Engineer: What is the target, and where does the binder sit on it?

Analyst: It is a THAP-type domain-containing protein from Macrostomum lignano, possibly just one domain of it. The site spans helices and loops, mixing charged and hydrophobic side chains. All the structures and changes in binding here come from computation, not measurement.

Engineer: The target sequence is: MTASRRQCAAYGCQNYTNKCPAQTRFHRFPENRERCEDWARRIFRSDLLGKKNEARWKNAVVCSHHFPDSMYVCPDQRHEPGVRLMPTAYPTLQLYKETAEPYRCS

The starting binder, a nanobody, is: EVQLQASGGGLVQPGGSLRLSCAASGIIGKIYFESWYRQAPGKQREVVATIFSDGTTYYQDSVEGRFTISRDMAKNTVYLQMNSLKPEDTAVYFCNAAVSSRYLRDYWGQGTQVTVSS

Predicted starting complex, target first:
């Protein structure tokens, strides 16, 4: 028996594997340890960093809304089941953490 | 434009200390996190330390307890205090800032050489 529902690991994301917008896909953390650390930093999950937390990576997923077209092998098919990220992909979109901002003037 | 200026590298004996500085300017958006990386000859670039916008820090196992990352908000500068330096710490050190505006984007400073030898 495996968990049938997993939440996107990105901080604040409310997409679940069984409760999300149509054509949302979920991607597992990569195999390379250094890339896993990079993904964890980018999705603002410092609680996944450190050797004691690395076991959590094998079940962690990040939904497709956090990846631009350039991160997909075949961007035109990014909504299809089984779609693949580039081997060097990392999340960049819709990543947010409420914090103080020293130079915000936009 | 965004600019990161890294400084503070040099030659030290084993057991010595150095403080690296990374001054940021021209940032538009939220600084999400800042990191120090290093790259030794013949090796891949690796993360040494990260400081997140909420103040949380992370360290590579090999430097934890010896290195401290910190931030001076008034100067918009991130520091890496490196104590108890070992020859294996010899590398070019790079600072990085991940800035979120429309999307999360990396900015990199120039490398600064740290050499630890007797």
């Amino acid at each position: 028996m495996t968990a049938s529902r997993r939440q996107c690991a990105a901080y604040g994301c409310q997409n679940y594997t069984n409760k999300c917008p149509a054509q949302t896909r979920f991607h597992r953390f990569p195999e390379n340890r250094e890339r896993c650390e990079d993904w964890a930093r980018r999705i603002f999950r410092s609680d996944l960093l450190g050797k004691k937390n690395e076991a959590r990576w094998k079940n962690a997923v990040v939904c497709s809304h956090h990846f631009p077209d350039s991160m997909y092998v075949c961007p035109d098919q990014r909504h299809e089941p089984g779609v693949r990220l580039m081997p060097t992909a990392y999340p960049t979109l819709q990543l947010y953490k409420e914090t103080a901002e020293p130079y915000r003037c936009s | 434009e965004v600019q990161l200026q890294a400084s503070g590298g040099g030659l030290v004996q084993p057991g010595g200390s150095l403080r690296l500085s990374c001054a940021a300017s021209g940032i538009i958006g939220k600084i999400y996190f800042e990191s120090w990386y290093r790259q030794a000859p013949g090796k891949q670039r690796e993360v040494v330390a990260t400081i997140f916008s909420d103040g949380t820090t992370y360290y590579q196992d090999s430097v934890e307890g010896r290195f401290t990352i910190s931030r001076d908000m008034a100067k918009n500068t991130v520091y890496l205090q490196m104590n108890s330096l070992k020859p294996e710490d010899t590398a070019v050190y790079f600072c990085n800032a991940a800035v979120s505006s429309r999307y999360l984007r990396d900015y990199w400073g120039q490398g600064t050489q740290v050499t630890v030898s007797s």

Numbering is sequential along each chain, with no antibody scheme, and every replacement is in the binder. The first step is Thr50 to Gly in CDR2, where the threonine rests against target Arg41. What happens?

Analyst: The predicted effect is strongly negative, and no reliable pose emerges. Glycine removes the side chain and loosens the backbone, either of which could undermine the surface that holds Arg41.

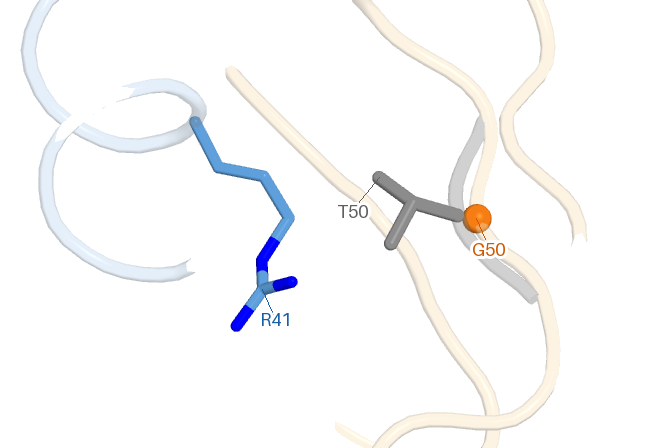
Thr50 to Gly, laid onto the earlier pose beside target Arg41, with the old side chain gray, the new residue orange and the target blue. Throughout, dashed lines are the polar contacts of just the one model drawn; the text counts only contacts that most of the models share.

Engineer: Asp54, also in CDR2, lies against target Phe44. What about Asp54 to Glu?

Analyst: That is inferior by the score, and its placement is uncertain. The charge is unchanged, so the extra length may be what fits poorly.

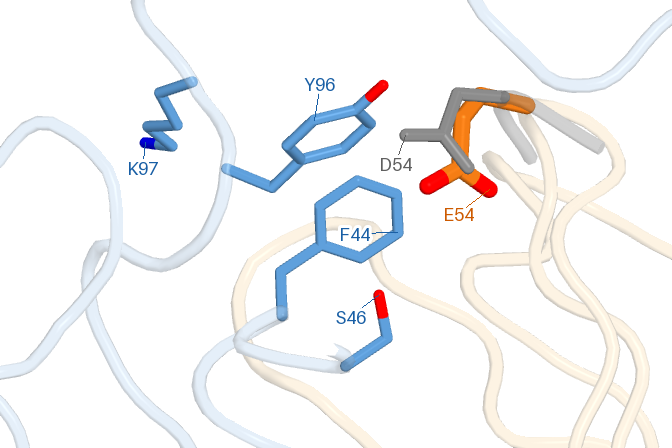
Asp54 to Glu, with target Phe44, Ser46, Tyr96 and Lys97.

Engineer: In CDR1, Phe33 packs against target Arg41 and Arg42. How does Phe33 to Trp fare?

Analyst: It is far inferior by the score, with no dependable pose. Aromatic rings often pair well with arginine, but the larger indole may not fit here.

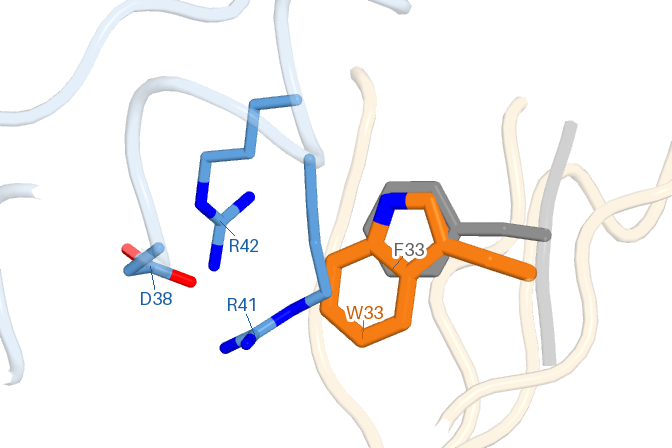
Phe33 to Trp, with target Asp38, Arg41 and Arg42.

Engineer: Its neighbor Tyr32 touches target Phe44, Leu95, Tyr96 and Lys97, and hydrogen-bonds to the Tyr96 backbone. What does Tyr32 to Phe do?

Analyst: The predicted effect is neutral, so tyrosine stays. The pose shifts, and phenylalanine keeps only the packing on Leu95 and Tyr96. The hydrogen bond and the other contacts apparently add little overall.

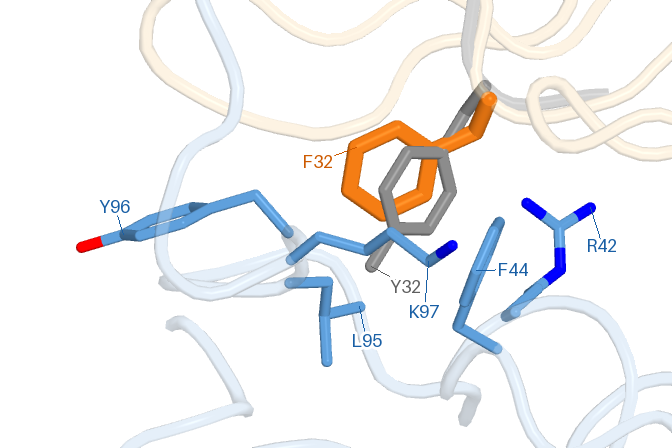
Tyr32 to Phe, with target Arg42, Phe44, Leu95, Tyr96 and Lys97.

Engineer: Back at the ring against target Arg41 and Arg42, what about Phe33 to Leu?

Analyst: The predicted effect is large and negative, and the complex cannot be modelled with confidence. Leucine is hydrophobic but lacks a flat face. Taken with tryptophan, this suggests the arginines need a particular size and shape.

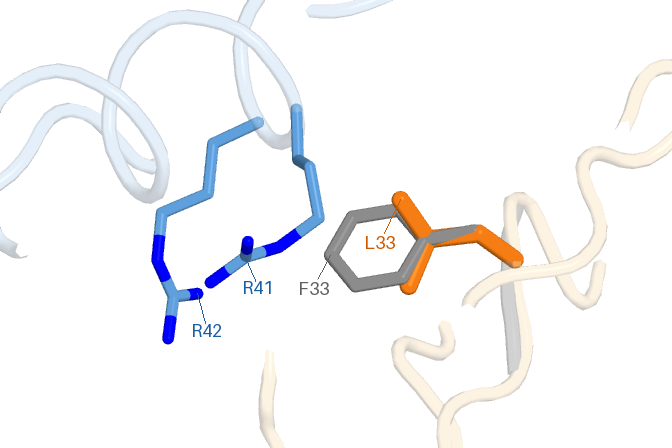
Phe33 to Leu, laid onto the earlier pose beside target Arg41 and Arg42.

Engineer: Ser100 in CDR3 only grazes target Leu95. How does Ser100 to Arg compare?

Analyst: By the score it is inferior, and no convincing pose appears. A long, positive side chain may be hard to accommodate beside leucine, on a site already rich in arginine and lysine.

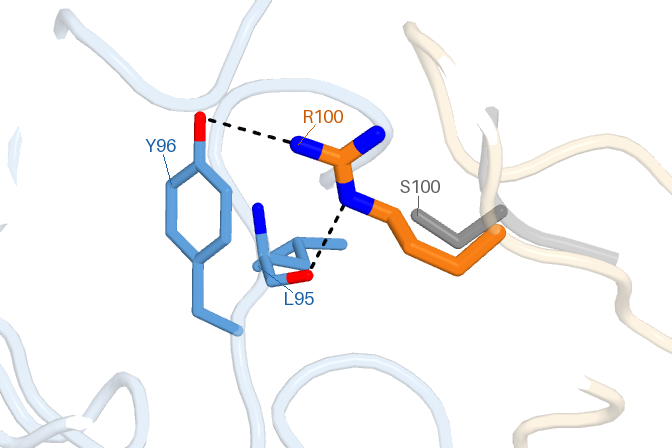
Ser100 to Arg, with target Leu95 and Tyr96.

Engineer: Tyr58 in CDR2 hydrogen-bonds to target Glu37 and packs on it and on Leu49. The next step is Tyr58 to Gln.

Analyst: That proves much inferior by the score, leaving the pose unresolved. Glutamine can form hydrogen bonds too, but probably cannot match tyrosine's reach or its broad packing surface.

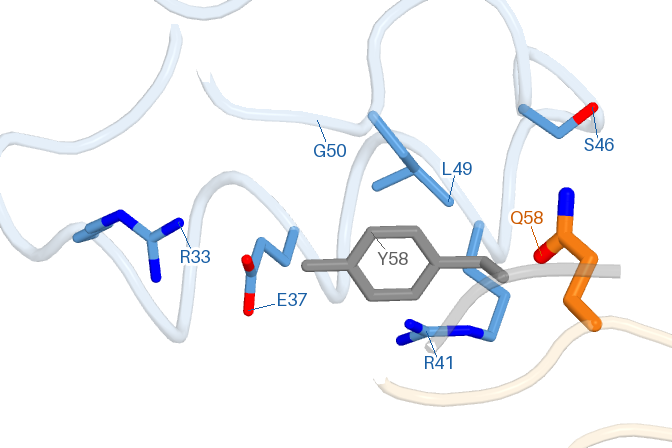
Tyr58 to Gln, with target Arg33, Glu37, Arg41, Ser46, Leu49 and Gly50.

Engineer: Nearby, Thr56 just brushes target Ser46. What comes of Thr56 to Asn?

Analyst: The predicted effect is positive, and this becomes the current lead. Asparagine makes the same marginal contact, so the contacts do not explain the gain. It might suit the local backbone shape better.

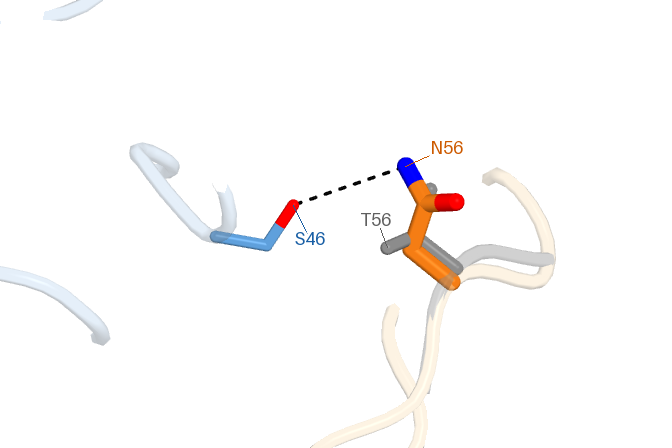
Thr56 to Asn, with target Ser46.

Engineer: Leu104 in CDR3 packs against target Arg42, Thr92 and Leu95, and forms a backbone-to-backbone hydrogen bond with Thr92. What about Leu104 to Phe?

Analyst: It is inferior to the current lead by a wide margin in the score, with no trustworthy pose. A rigid, bulkier ring may crowd this spot and pull the paired backbones apart.

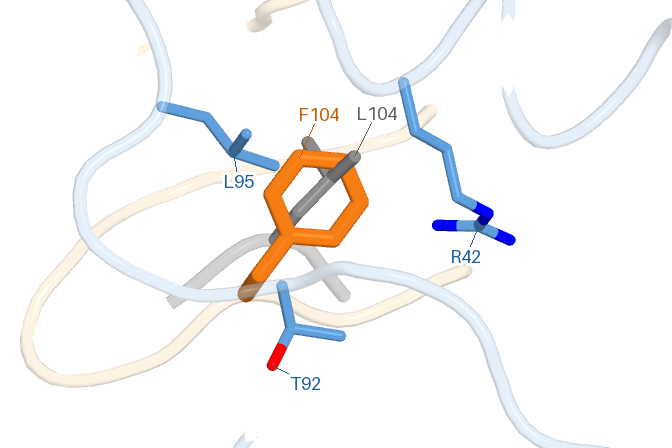
Leu104 to Phe, with target Arg42, Thr92 and Leu95.

Engineer: In the current lead, Tyr58 still bonds to target Glu37 and now lies on Leu49 and Gly50. What does Tyr58 to Lys do?

Analyst: The predicted effect is negative. In a shifted pose, lysine packs on target Ser46 and Leu49 and hydrogen-bonds to the Leu49 backbone, without pairing with Glu37. The binder's Tyr103 also loses contact with target Thr92. As with glutamine, a flexible chain seems a poor substitute for the ring and its hydroxyl.

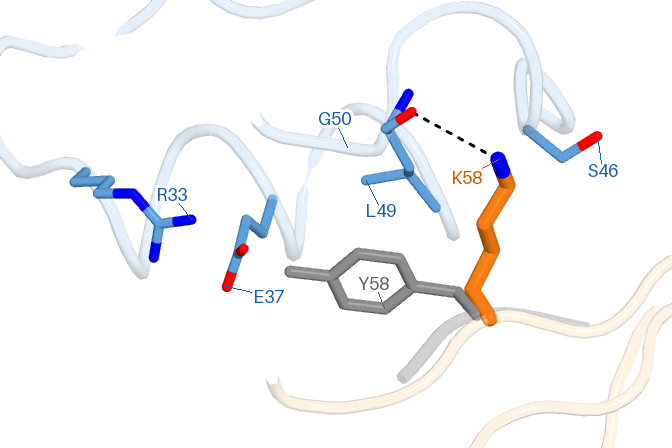
Tyr58 to Lys, with target Arg33, Glu37, Ser46, Leu49 and Gly50.

Engineer: That binder Tyr103, in CDR3, rests on target Thr92 in the current lead. How about Tyr103 to Glu?

Analyst: This one is superior by the score and is carried forward with Asn56. Glutamate keeps the packing on Thr92, adds a hydrogen bond to it and reaches target Leu93. Giving the threonine a polar partner plausibly accounts for the gain.

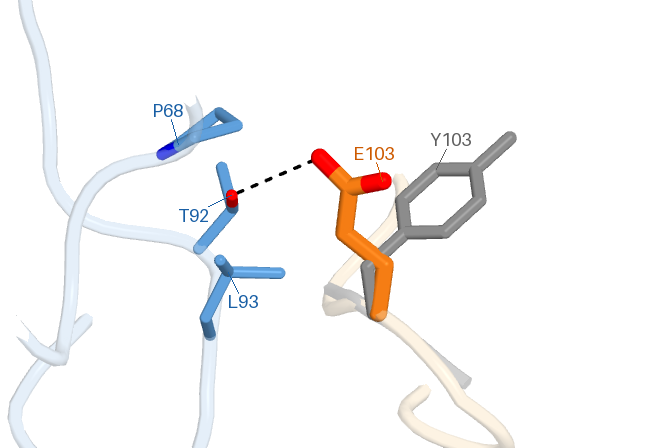
Binder Tyr103 to Glu, with target Pro68, Thr92 and Leu93.

Engineer: Next door, Leu104 retains its contacts with target Arg42, Thr92 and Leu95. What follows from Leu104 to Asp?

Analyst: A sharply negative predicted effect, and no settled pose. Although Arg42 offers an opposite charge, aspartate gives up hydrophobic packing and may be costly to bury. With phenylalanine also disfavored, both shape and hydrophobicity appear to count.

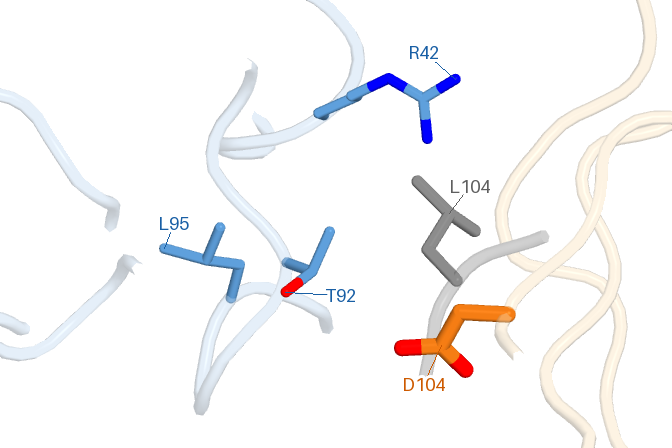
Leu104 to Asp, with target Arg42, Thr92 and Leu95.

Engineer: Ile31 in CDR1 has no consistent contact with the target. What about Ile31 to Leu?

Analyst: The two are about level by the score, so isoleucine remains. Leucine makes no lasting contact either, and the swap barely alters the chemistry.

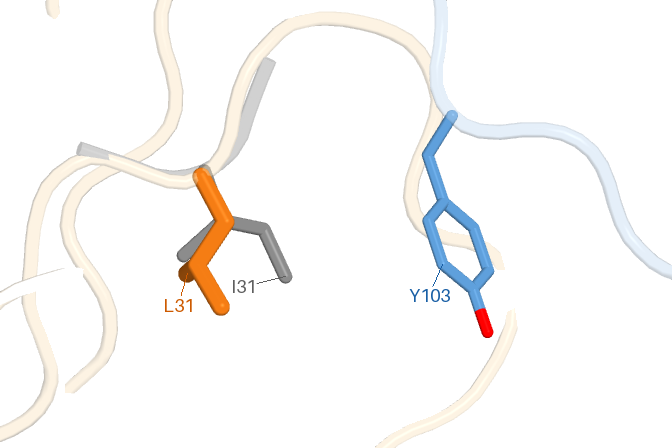
Ile31 to Leu, with the target's Tyr103.

Engineer: Asp54 still sits against target Phe44. How does Asp54 to Ile turn out?

Analyst: It is inferior by the score. Isoleucine also packs on Phe44, so the contacts leave the drop unexplained. Since glutamate is disfavored too, the loop may prefer aspartate's short, polar side chain.

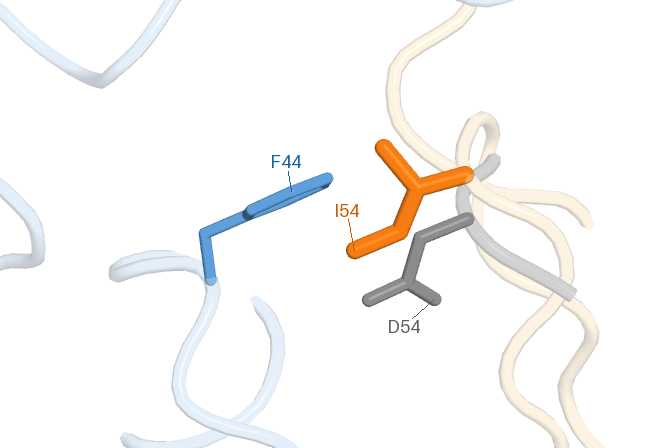
Asp54 to Ile, with target Phe44.

Engineer: The following step repeats Phe33 to Trp, now with Asn56 and Glu103 present. The phenylalanine still lies on target Arg41 and Arg42.

Analyst: Again the predicted effect is heavily negative, with no credible pose. The same result in two backgrounds points to a local problem, probably bulk.

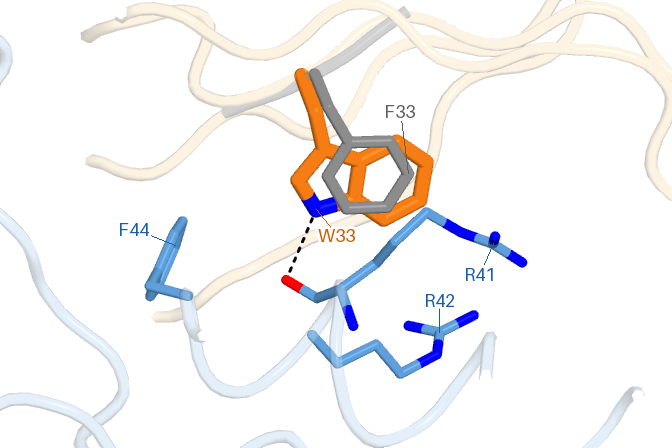
Phe33 to Trp, with target Arg41, Arg42 and Phe44.

Engineer: Tyr32 now packs on target Leu95 and Tyr96 and hydrogen-bonds to the backbone of both. What does Tyr32 to Ser do?

Analyst: The predicted effect is positive, making this the current lead. Serine itself only skims target Phe44. Elsewhere, binder Ile27 gains packing on the target's Tyr103 and binder Glu34 hydrogen-bonds to it, while binder Leu104 leaves target Leu95. Dropping the ring, which phenylalanine retains, may make room for the target's tail to settle against CDR1.

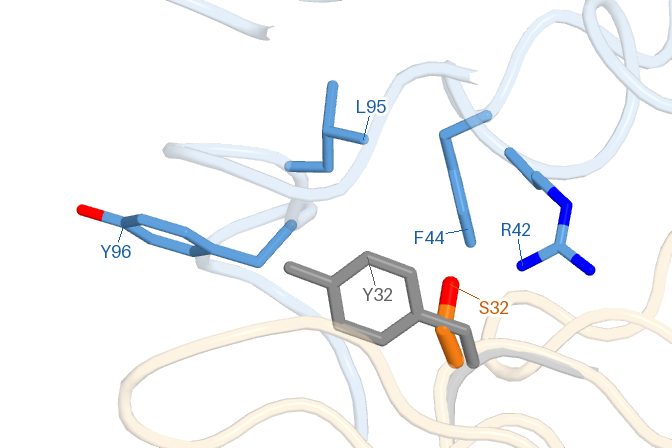
Tyr32 to Ser, with target Arg42, Phe44, Leu95 and Tyr96.

Engineer: Ile28, also in CDR1, makes no regular contact with the target. And Ile28 to Thr?

Analyst: The predicted effect is negligible, and the replacement is not kept. Threonine also stays clear of the target, which probably explains why added polarity matters so little.

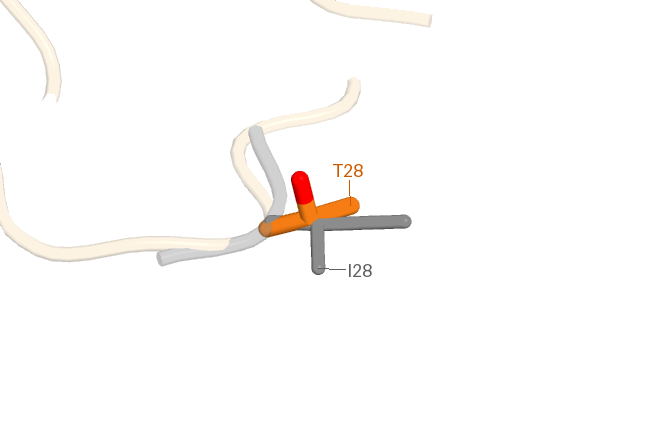
Ile28 to Thr, with no target residue near enough to draw.

Engineer: Ile27 now leans on the target's Tyr103. What about Ile27 to Arg?

Analyst: It is neither superior nor inferior by the score, so isoleucine stays. Arginine holds no stable target contact, which suggests that the Ile27 packing is dispensable and unlikely by itself to explain the gain from Ser32.

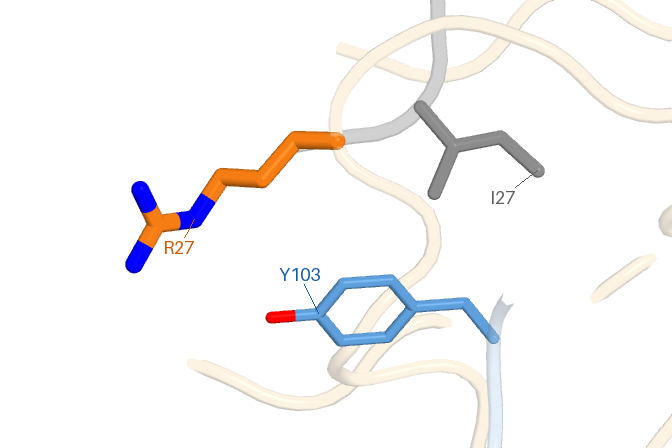
Ile27 to Arg, with the target's Tyr103.

Engineer: Which design comes out best overall?

Analyst: The one combining Tyr32 to Ser, Thr56 to Asn and Tyr103 to Glu. It is far superior to the start by the score, and its interface is predicted with confidence.

Its sequence is: EVQLQASGGGLVQPGGSLRLSCAASGIIGKISFESWYRQAPGKQREVVATIFSDGNTYYQDSVEGRFTISRDMAKNTVYLQMNSLKPEDTAVYFCNAAVSSRELRDYWGQGTQVTVSS

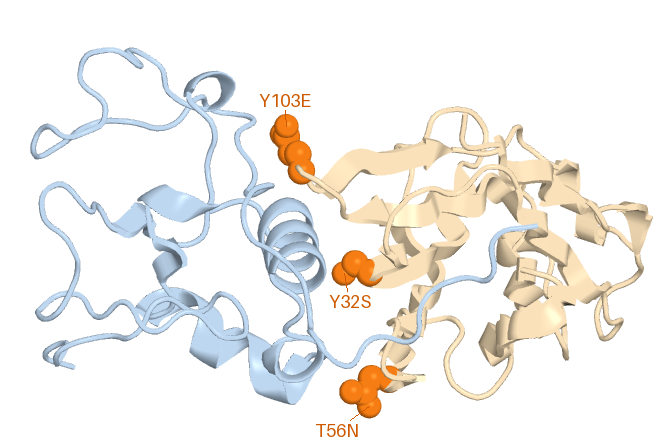
The whole final complex, with the target pale blue, the binder pale orange and the side chains that differ from the start as orange spheres.

Engineer: So what does this target want from a binder?

Analyst: The predictions favor close-fitting side chains around target Arg41 and Arg42. Binder Phe33 supplies a ring against both, Thr50 supports the first, and Leu104 packs on the second while pairing backbones with target Thr92. Binder Tyr58 brings a ring to target Leu49 and a hydrogen bond to Glu37. These four positions show the largest predicted losses.

Around them, the predictions favor polar residues in the binder: a small serine at 32, asparagine at 56, glutamate at 103 to bond with target Thr92, and aspartate at 54, which forms a salt bridge with target Lys97 in the final model. Binder Phe52 packs on target Arg41, Phe44, Ser46 and Leu49, while binder Asp61 and Asp106 form salt bridges with target Lys51 and Arg42, respectively, though no replacement tests those three.

The replacements at binder positions 27, 28 and 31 make little difference. The predictions argue against tryptophan or leucine at 33, glycine at 50, glutamate or isoleucine at 54, flexible chains at 58, arginine at 100, and a bulky ring or negative charge at 104.